Mutations in a minibinder against a Bradyrhizobium DUF6894 protein

A binder at this site had to cover hydrophobic side chains between a helix and a sheet, accommodate the acidic residues around them, and satisfy the backbone hydrogen bonds of an exposed strand edge. The target was a DUF6894 domain-containing protein from Bradyrhizobium, possibly a single domain of it, and the starting design was an 81-residue minibinder. All structures and binding effects were computed, and none was tested by experiment.

Target sequence: MPRFYFDYRSPAVVIDHEGIDLADLKAVERLARELLGETIICGAGTGPIEVEARDEFGPILRVTATIEVKRRTEHGGRA

Starting design: QSLVIKKDGDIYSLILEDPKTGKKISLTVRMTSPSNIRILGSDSKEGKKLSSSTQPAINFALPLARRRKKPGTPRFSIQNQ

The two are predicted to dock like this:
């Protein structure tokens, strides 16, 4: 079973040195999407974030999102 | 900076190490889901001063470590600006 590595990029960069064995590229994309979503739930900040999957030959795919929190305030009457 | 995570069930032991200084920060958490992470302990002197860049790295590394089903100690490198 091929091994794939998942890296995270935002202001911080996290490089995966162990990897995980996955059956095919459909599984790779599914995991990349899930990791991005779970990272957001765990408390990703604001701005752009990226999860990149790679194998022994290099990058395969990237999944990106941009997080923006706009809160309604009691003083929001300003134009 | 390096991050090693040892998984034992839903308990995760994290060791962050700065290879230039040799400083280590240890943290133990329980994660039952991505939205249910509880800190069980830390070496409080350094753990209270986790940088804004270290917290996002942990937030990515824990879900990834959780998905590995084989016994092991996932290793990560963390780079800041």
């Amino acid at each position: 079973m091929p091994r794939f590595y998942f890296d995270y990029r935002s202001p911080a960069v996290v490089i995966d040195h162990e990897g995980i064995d996955l059956a095919d590229l459909k599984a790779v994309e599914r995991l990349a999407r899930e990791l991005l979503g779970e990272t957001i739930i765990c408390g990703a900040g604001t701005g752009p974030i990226e999860v990149e999957a790679r194998d022994e030959f290099g990058p395969i795919l990237r999944v990106t999102a941009t997080i923006e929190v706009k809160r309604r305030t009691e003083h929001g009457g300003r134009a | 900076q390096s991050l090693v995570i040892k998984k034992d069930g839903d308990i995760y032991s994290l060791i962050l190490e700065d290879p230039k200084t040799g400083k280590k920060i240890s943290l133990t958490v329980r994660m039952t889901s991505p939205s249910n992470i509880r800190i069980l302990g830390s070496d409080s002197k350094e753990g209270k001063k986790l940088s804004s860049s270290t917290q996002p790295a942990i937030n990515f590394a824990l879900p990834l470590a959780r998905r590995r089903k084989k016994p092991g100690t996932p290793r990560f490198s963390i780079q800041n600006q």

In the starting model, the binder's helix set F60 and L64 against target F6, L35 and their neighbors, while its R67 formed salt bridges with target E34 and E38. The binder's fifth strand paired with the target's sheet, with backbone hydrogen bonds from R75, S77 and Q79 to target H17, I15 and V13. Each candidate added one binder mutation to the best design so far.

The first candidate, I37L, changed a fourth-strand residue that rested on target C42. It was predicted to bind about as strongly as the starting design, which was retained. Leucine made no lasting target contact, suggesting that this packing contributed little.

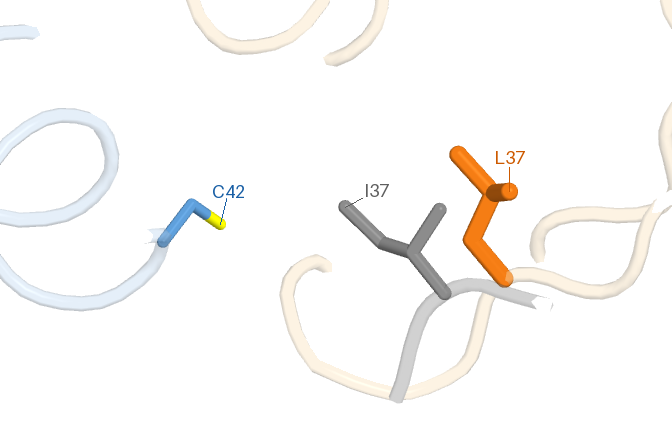
I37L beside target C42, with the old side chain in gray, the new one in orange and the target in blue. Each close-up shows one of several predicted models, with close polar atoms joined by dashes; a bond that most other predictions lack is treated as absent in the text.

F76I replaced a fifth-strand ring lying across target V14, I15 and D16. Following this mutation, the binder was expected to hold the target less tightly. Isoleucine reached only V14, and binder K70 lost its salt bridge with target D21. The shorter, branched side chain probably covered too little of the target strand.

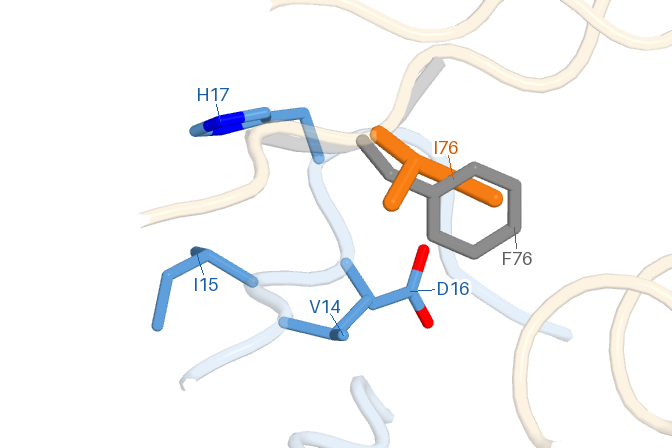
F76I with target V14, I15, D16 and H17.

N59H altered a helix residue that touched target C42 and hydrogen-bonded to the backbone of target G43. Predicted affinity fell far below that of the best design so far. The variant could not be placed reliably on the target, so its contacts were unknown. The bulkier ring may have fitted poorly where the small amide met the end of the target helix.

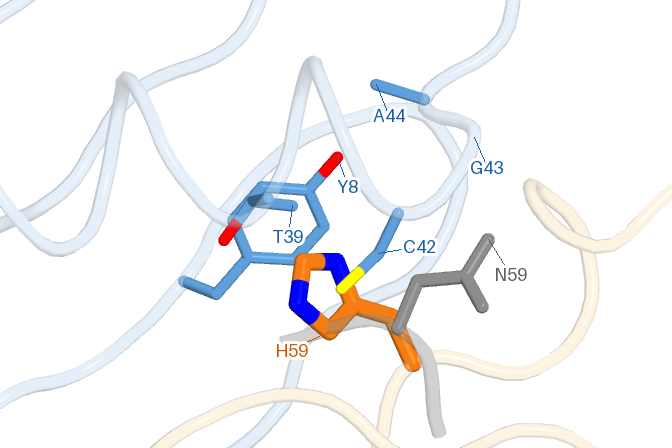
N59H laid onto the earlier design's pose, with target Y8, T39, C42, G43 and A44.

P63F exchanged a helix proline that lay against target E38 and C42. Swapping in phenylalanine gave a stronger predicted binder, which became the best design so far. The ring kept those contacts and added target T39, although binder I37 and N59 stopped packing against target C42, and binder P34 left target I41. Fuller coverage of the target helix could explain the gain, as could restoring the helical backbone NH that proline lacks.

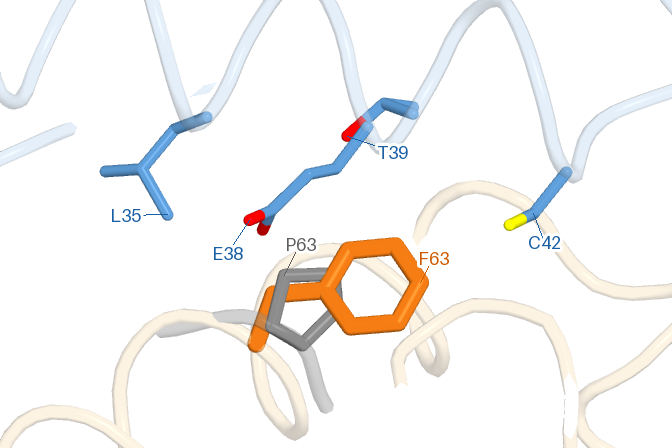
P63F with target L35, E38, T39 and C42.

P19K changed a loop residue that made no persistent contact with the target. With lysine introduced, the modeled complex was about as tight as before, and proline was kept. Lysine did not engage the target either, which probably explained the result.

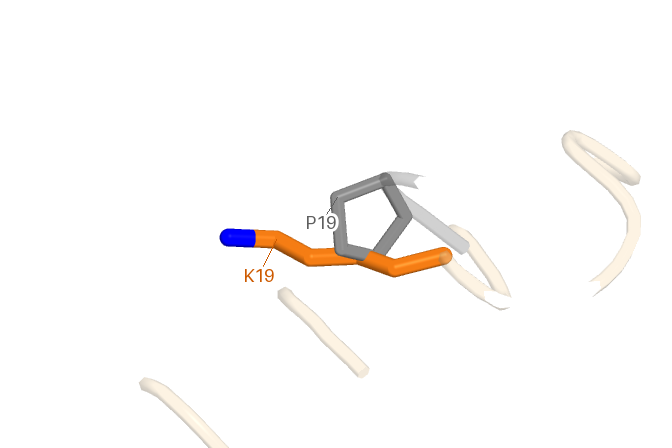
P19K, with no target residue close enough to draw.

R66Q replaced a helix arginine that only grazed target E38. The variant appeared in the model to bind less strongly than the best design so far. Glutamine had no stable target contact, and binder S77 lost its packing against target I15, although binder K70 gained a salt bridge with target D21. The arginine's charge may have complemented this acidic surface even with little direct contact.

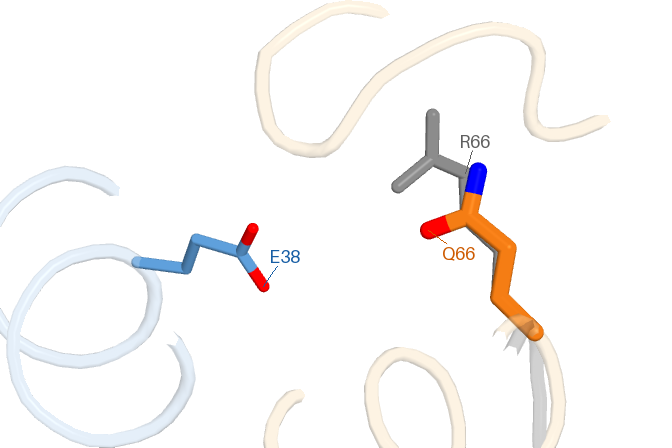
R66Q with target E38.

I78L altered a fifth-strand residue at the fringe of target V13 and V14. After this mutation, the binder was expected to bind about as tightly, and the change was not adopted. Leucine remained equally peripheral, so its different branching probably mattered little. A new contact between binder A57 and target Y8 brought no evident benefit.

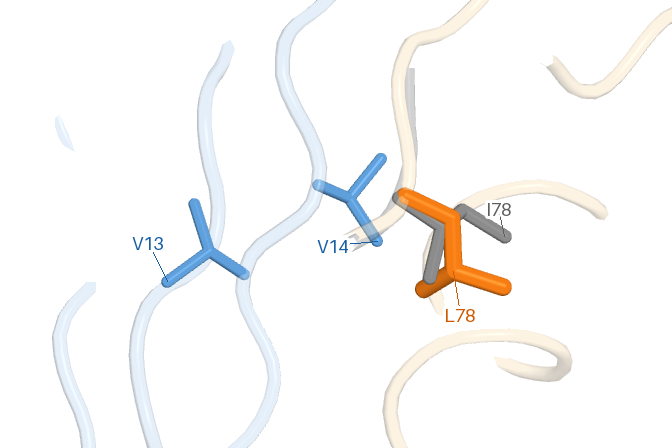
I78L with target V13 and V14.

P74S replaced a proline near the start of the fifth strand that leaned on target E18. Computed affinity increased, and the candidate, carrying P63F+P74S, became the best design so far. Serine only brushed E18, and binder S77 no longer packed against target I15, so the contacts did not explain the gain. Relieving proline's backbone constraint may have helped the strand pair with the target.

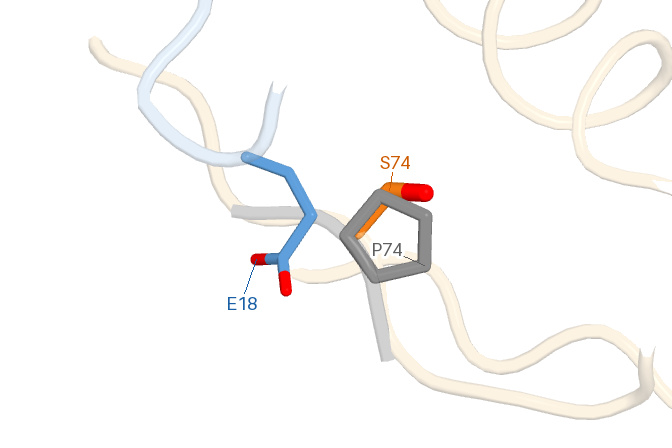
P74S with target E18.

S53A changed a helix residue without a regular partner on the target. Substituting alanine left an about equally good predicted binder, and serine stayed. Alanine also lacked a partner, and any benefit from its preference for helices was apparently too small to show.

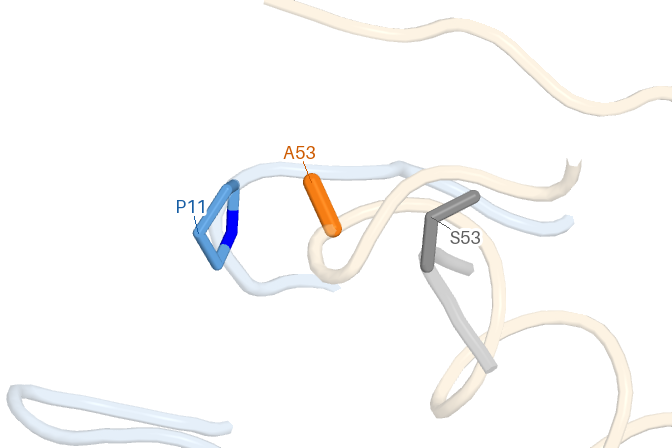
S53A near target P11, with the old binder laid onto the new pose.

S74L replaced the newly installed serine, which lightly touched target E18. When leucine was introduced, the complex was predicted to be about as tight, so serine was retained. Leucine packed against E18, while binder R68 ceased to. That such different side chains performed alike suggested that the earlier gain came from removing proline.

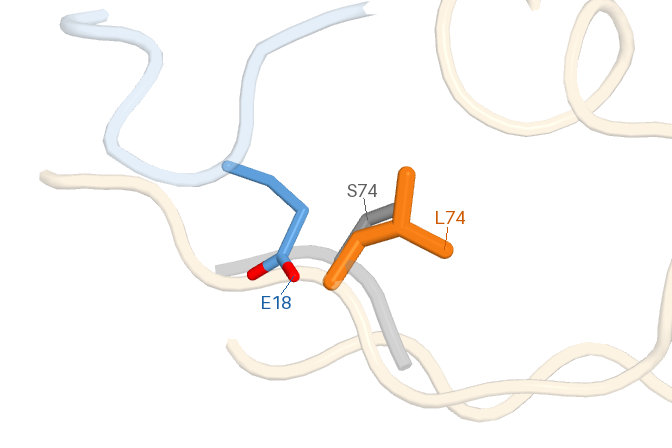
S74L with target E18.

F60Y added a hydroxyl to the helix phenylalanine seated among target F6, D7, Y8, V14, L35 and V51. The modeled variant seemed to bind about as strongly as the best design so far and was set aside. Tyrosine hydrogen-bonded to the backbone of target F6 and kept most of the packing, but lost V51. The new bond may have roughly offset that loss and the cost of burying a polar group.

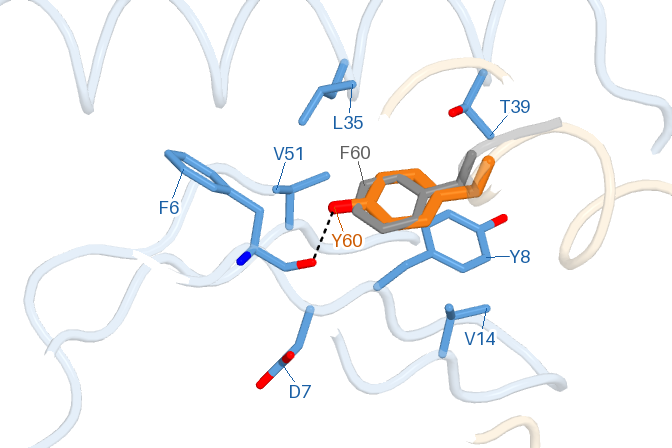
F60Y with target F6, D7, Y8, V14, L35, T39 and V51.

F76Y made the same substitution at the strand residue covering target V14, I15 and D16. Following it, predicted binding was about as tight, and phenylalanine was kept. Tyrosine lost I15 but held V14 and D16. Taken with the isoleucine result, this suggested that the position benefited from an aromatic ring long enough to reach D16.

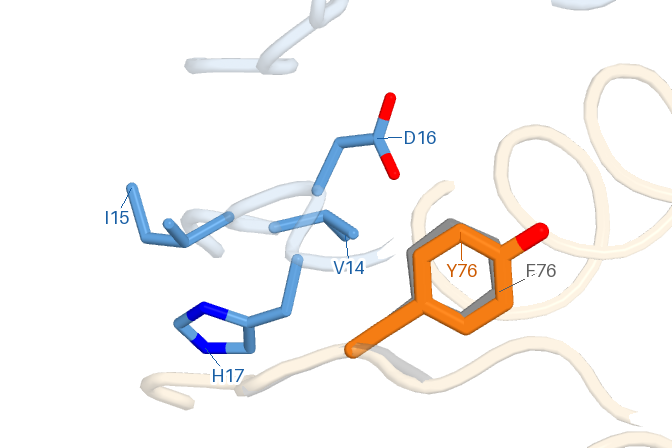
F76Y with target V14, I15, D16 and H17.

Q79L changed a fifth-strand residue whose backbone was hydrogen-bonded to that of target V13. Computed affinity roughly matched the best design so far, which remained in place. Leucine preserved the bond and added packing against V13, apparently to little effect.

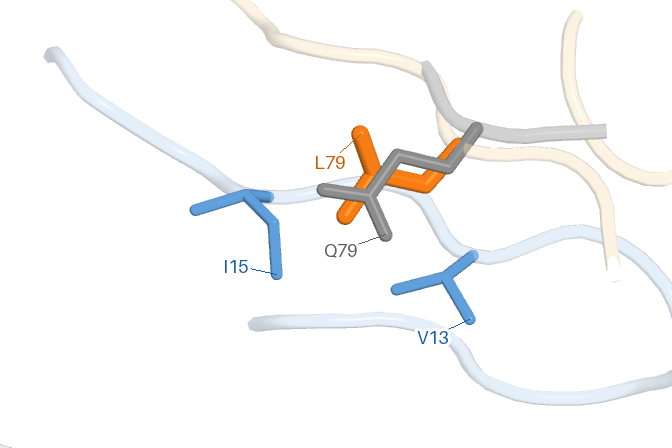
Q79L with target V13 and I15.

Q79R put a positive charge at the same position opposite target V13. Swapping in arginine was predicted to leave a comparable binder, and glutamine again stayed. Arginine likewise kept the backbone bond and lay against V13. The position probably contributed mainly through its backbone, which all three residues supplied.

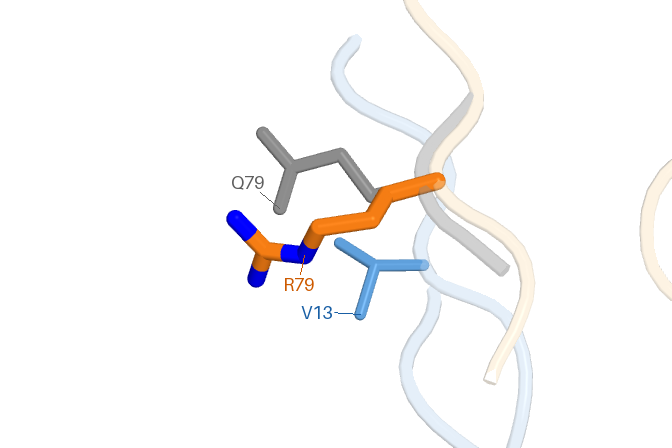
Q79R with target V13.

F63L replaced the helix phenylalanine that covered target E38, T39 and C42. With leucine in place, the modeled complex was about equally tight, and the ring was retained. Leucine touched the same residues, while binder P56 and N59 gained packing against target Y8 and C42, respectively. Aromaticity therefore seemed unnecessary here. Both residues reached T39 and both removed proline, so those explanations could not be separated.

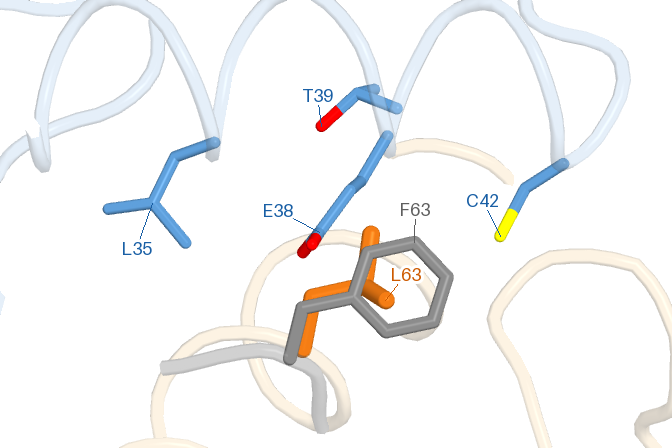
F63L with target L35, E38, T39 and C42.

P34Y altered a loop residue resting on target E38. After the mutation, the binder was expected to hold the target about as tightly, so it was not carried forward. Tyrosine kept E38 and extended to target I41 and C42. The contacts did not explain the lack of gain, though a more flexible loop might have offset the added packing.

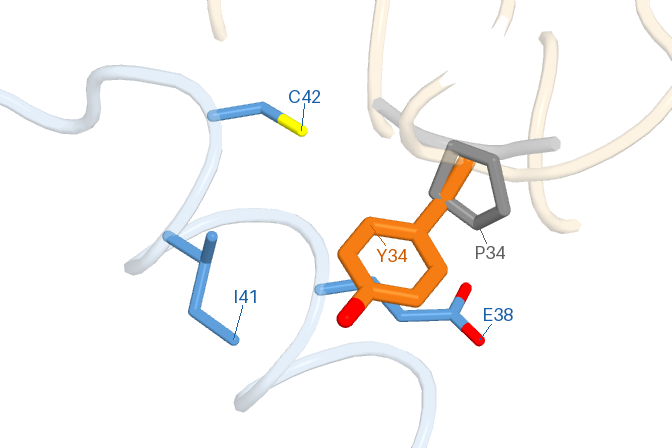
P34Y with target E38, I41 and C42.

T73K changed a fifth-strand residue in marginal contact with target E18. Predicted affinity was about level with the best design so far, and threonine was kept. Lysine remained just as marginal and formed no salt bridge, probably leaving its charge in solvent.

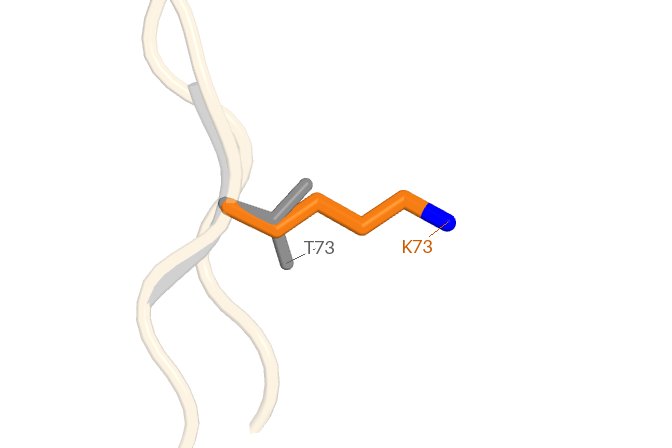
T73K, with no target residue near enough to be shown.

The best design overall carried P63F+P74S. It was predicted to bind far more strongly than the starting design, and its interface was modeled with confidence.

Final design: QSLVIKKDGDIYSLILEDPKTGKKISLTVRMTSPSNIRILGSDSKEGKKLSSSTQPAINFALFLARRRKKPGTSRFSIQNQ

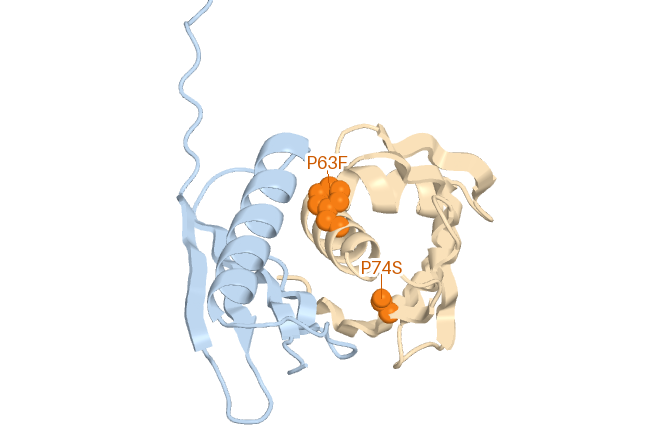
The final complex, with the target in pale blue, the binder in pale orange and the side chains of P63F+P74S as orange spheres.

The predictions favored a binder that joined a hydrophobic helix face to a strand paired along target V13 to H17. On the binder's helix, this meant phenylalanine or tyrosine at 60 and phenylalanine or leucine at 63, over target E38, T39 and C42. Asparagine at 59 bonded to the backbone at the end of the target helix, and arginine was preferred to glutamine at 66. Binder L64 added hydrophobic packing, and binder R67, R68 and R75 formed salt bridges with the target's E34, E38 and E18, although these binder positions were never varied. On the binder's strand, the models favored serine or leucine at 74, an aromatic ring at 76, and backbone pairing at 75, 77 and 79, with a tolerant side-chain position at 79. They disfavored proline at 63 or 74, isoleucine at 76, glutamine at 66 and, most sharply, histidine at 59, while extra packing at 34 or 79 brought no predicted gain.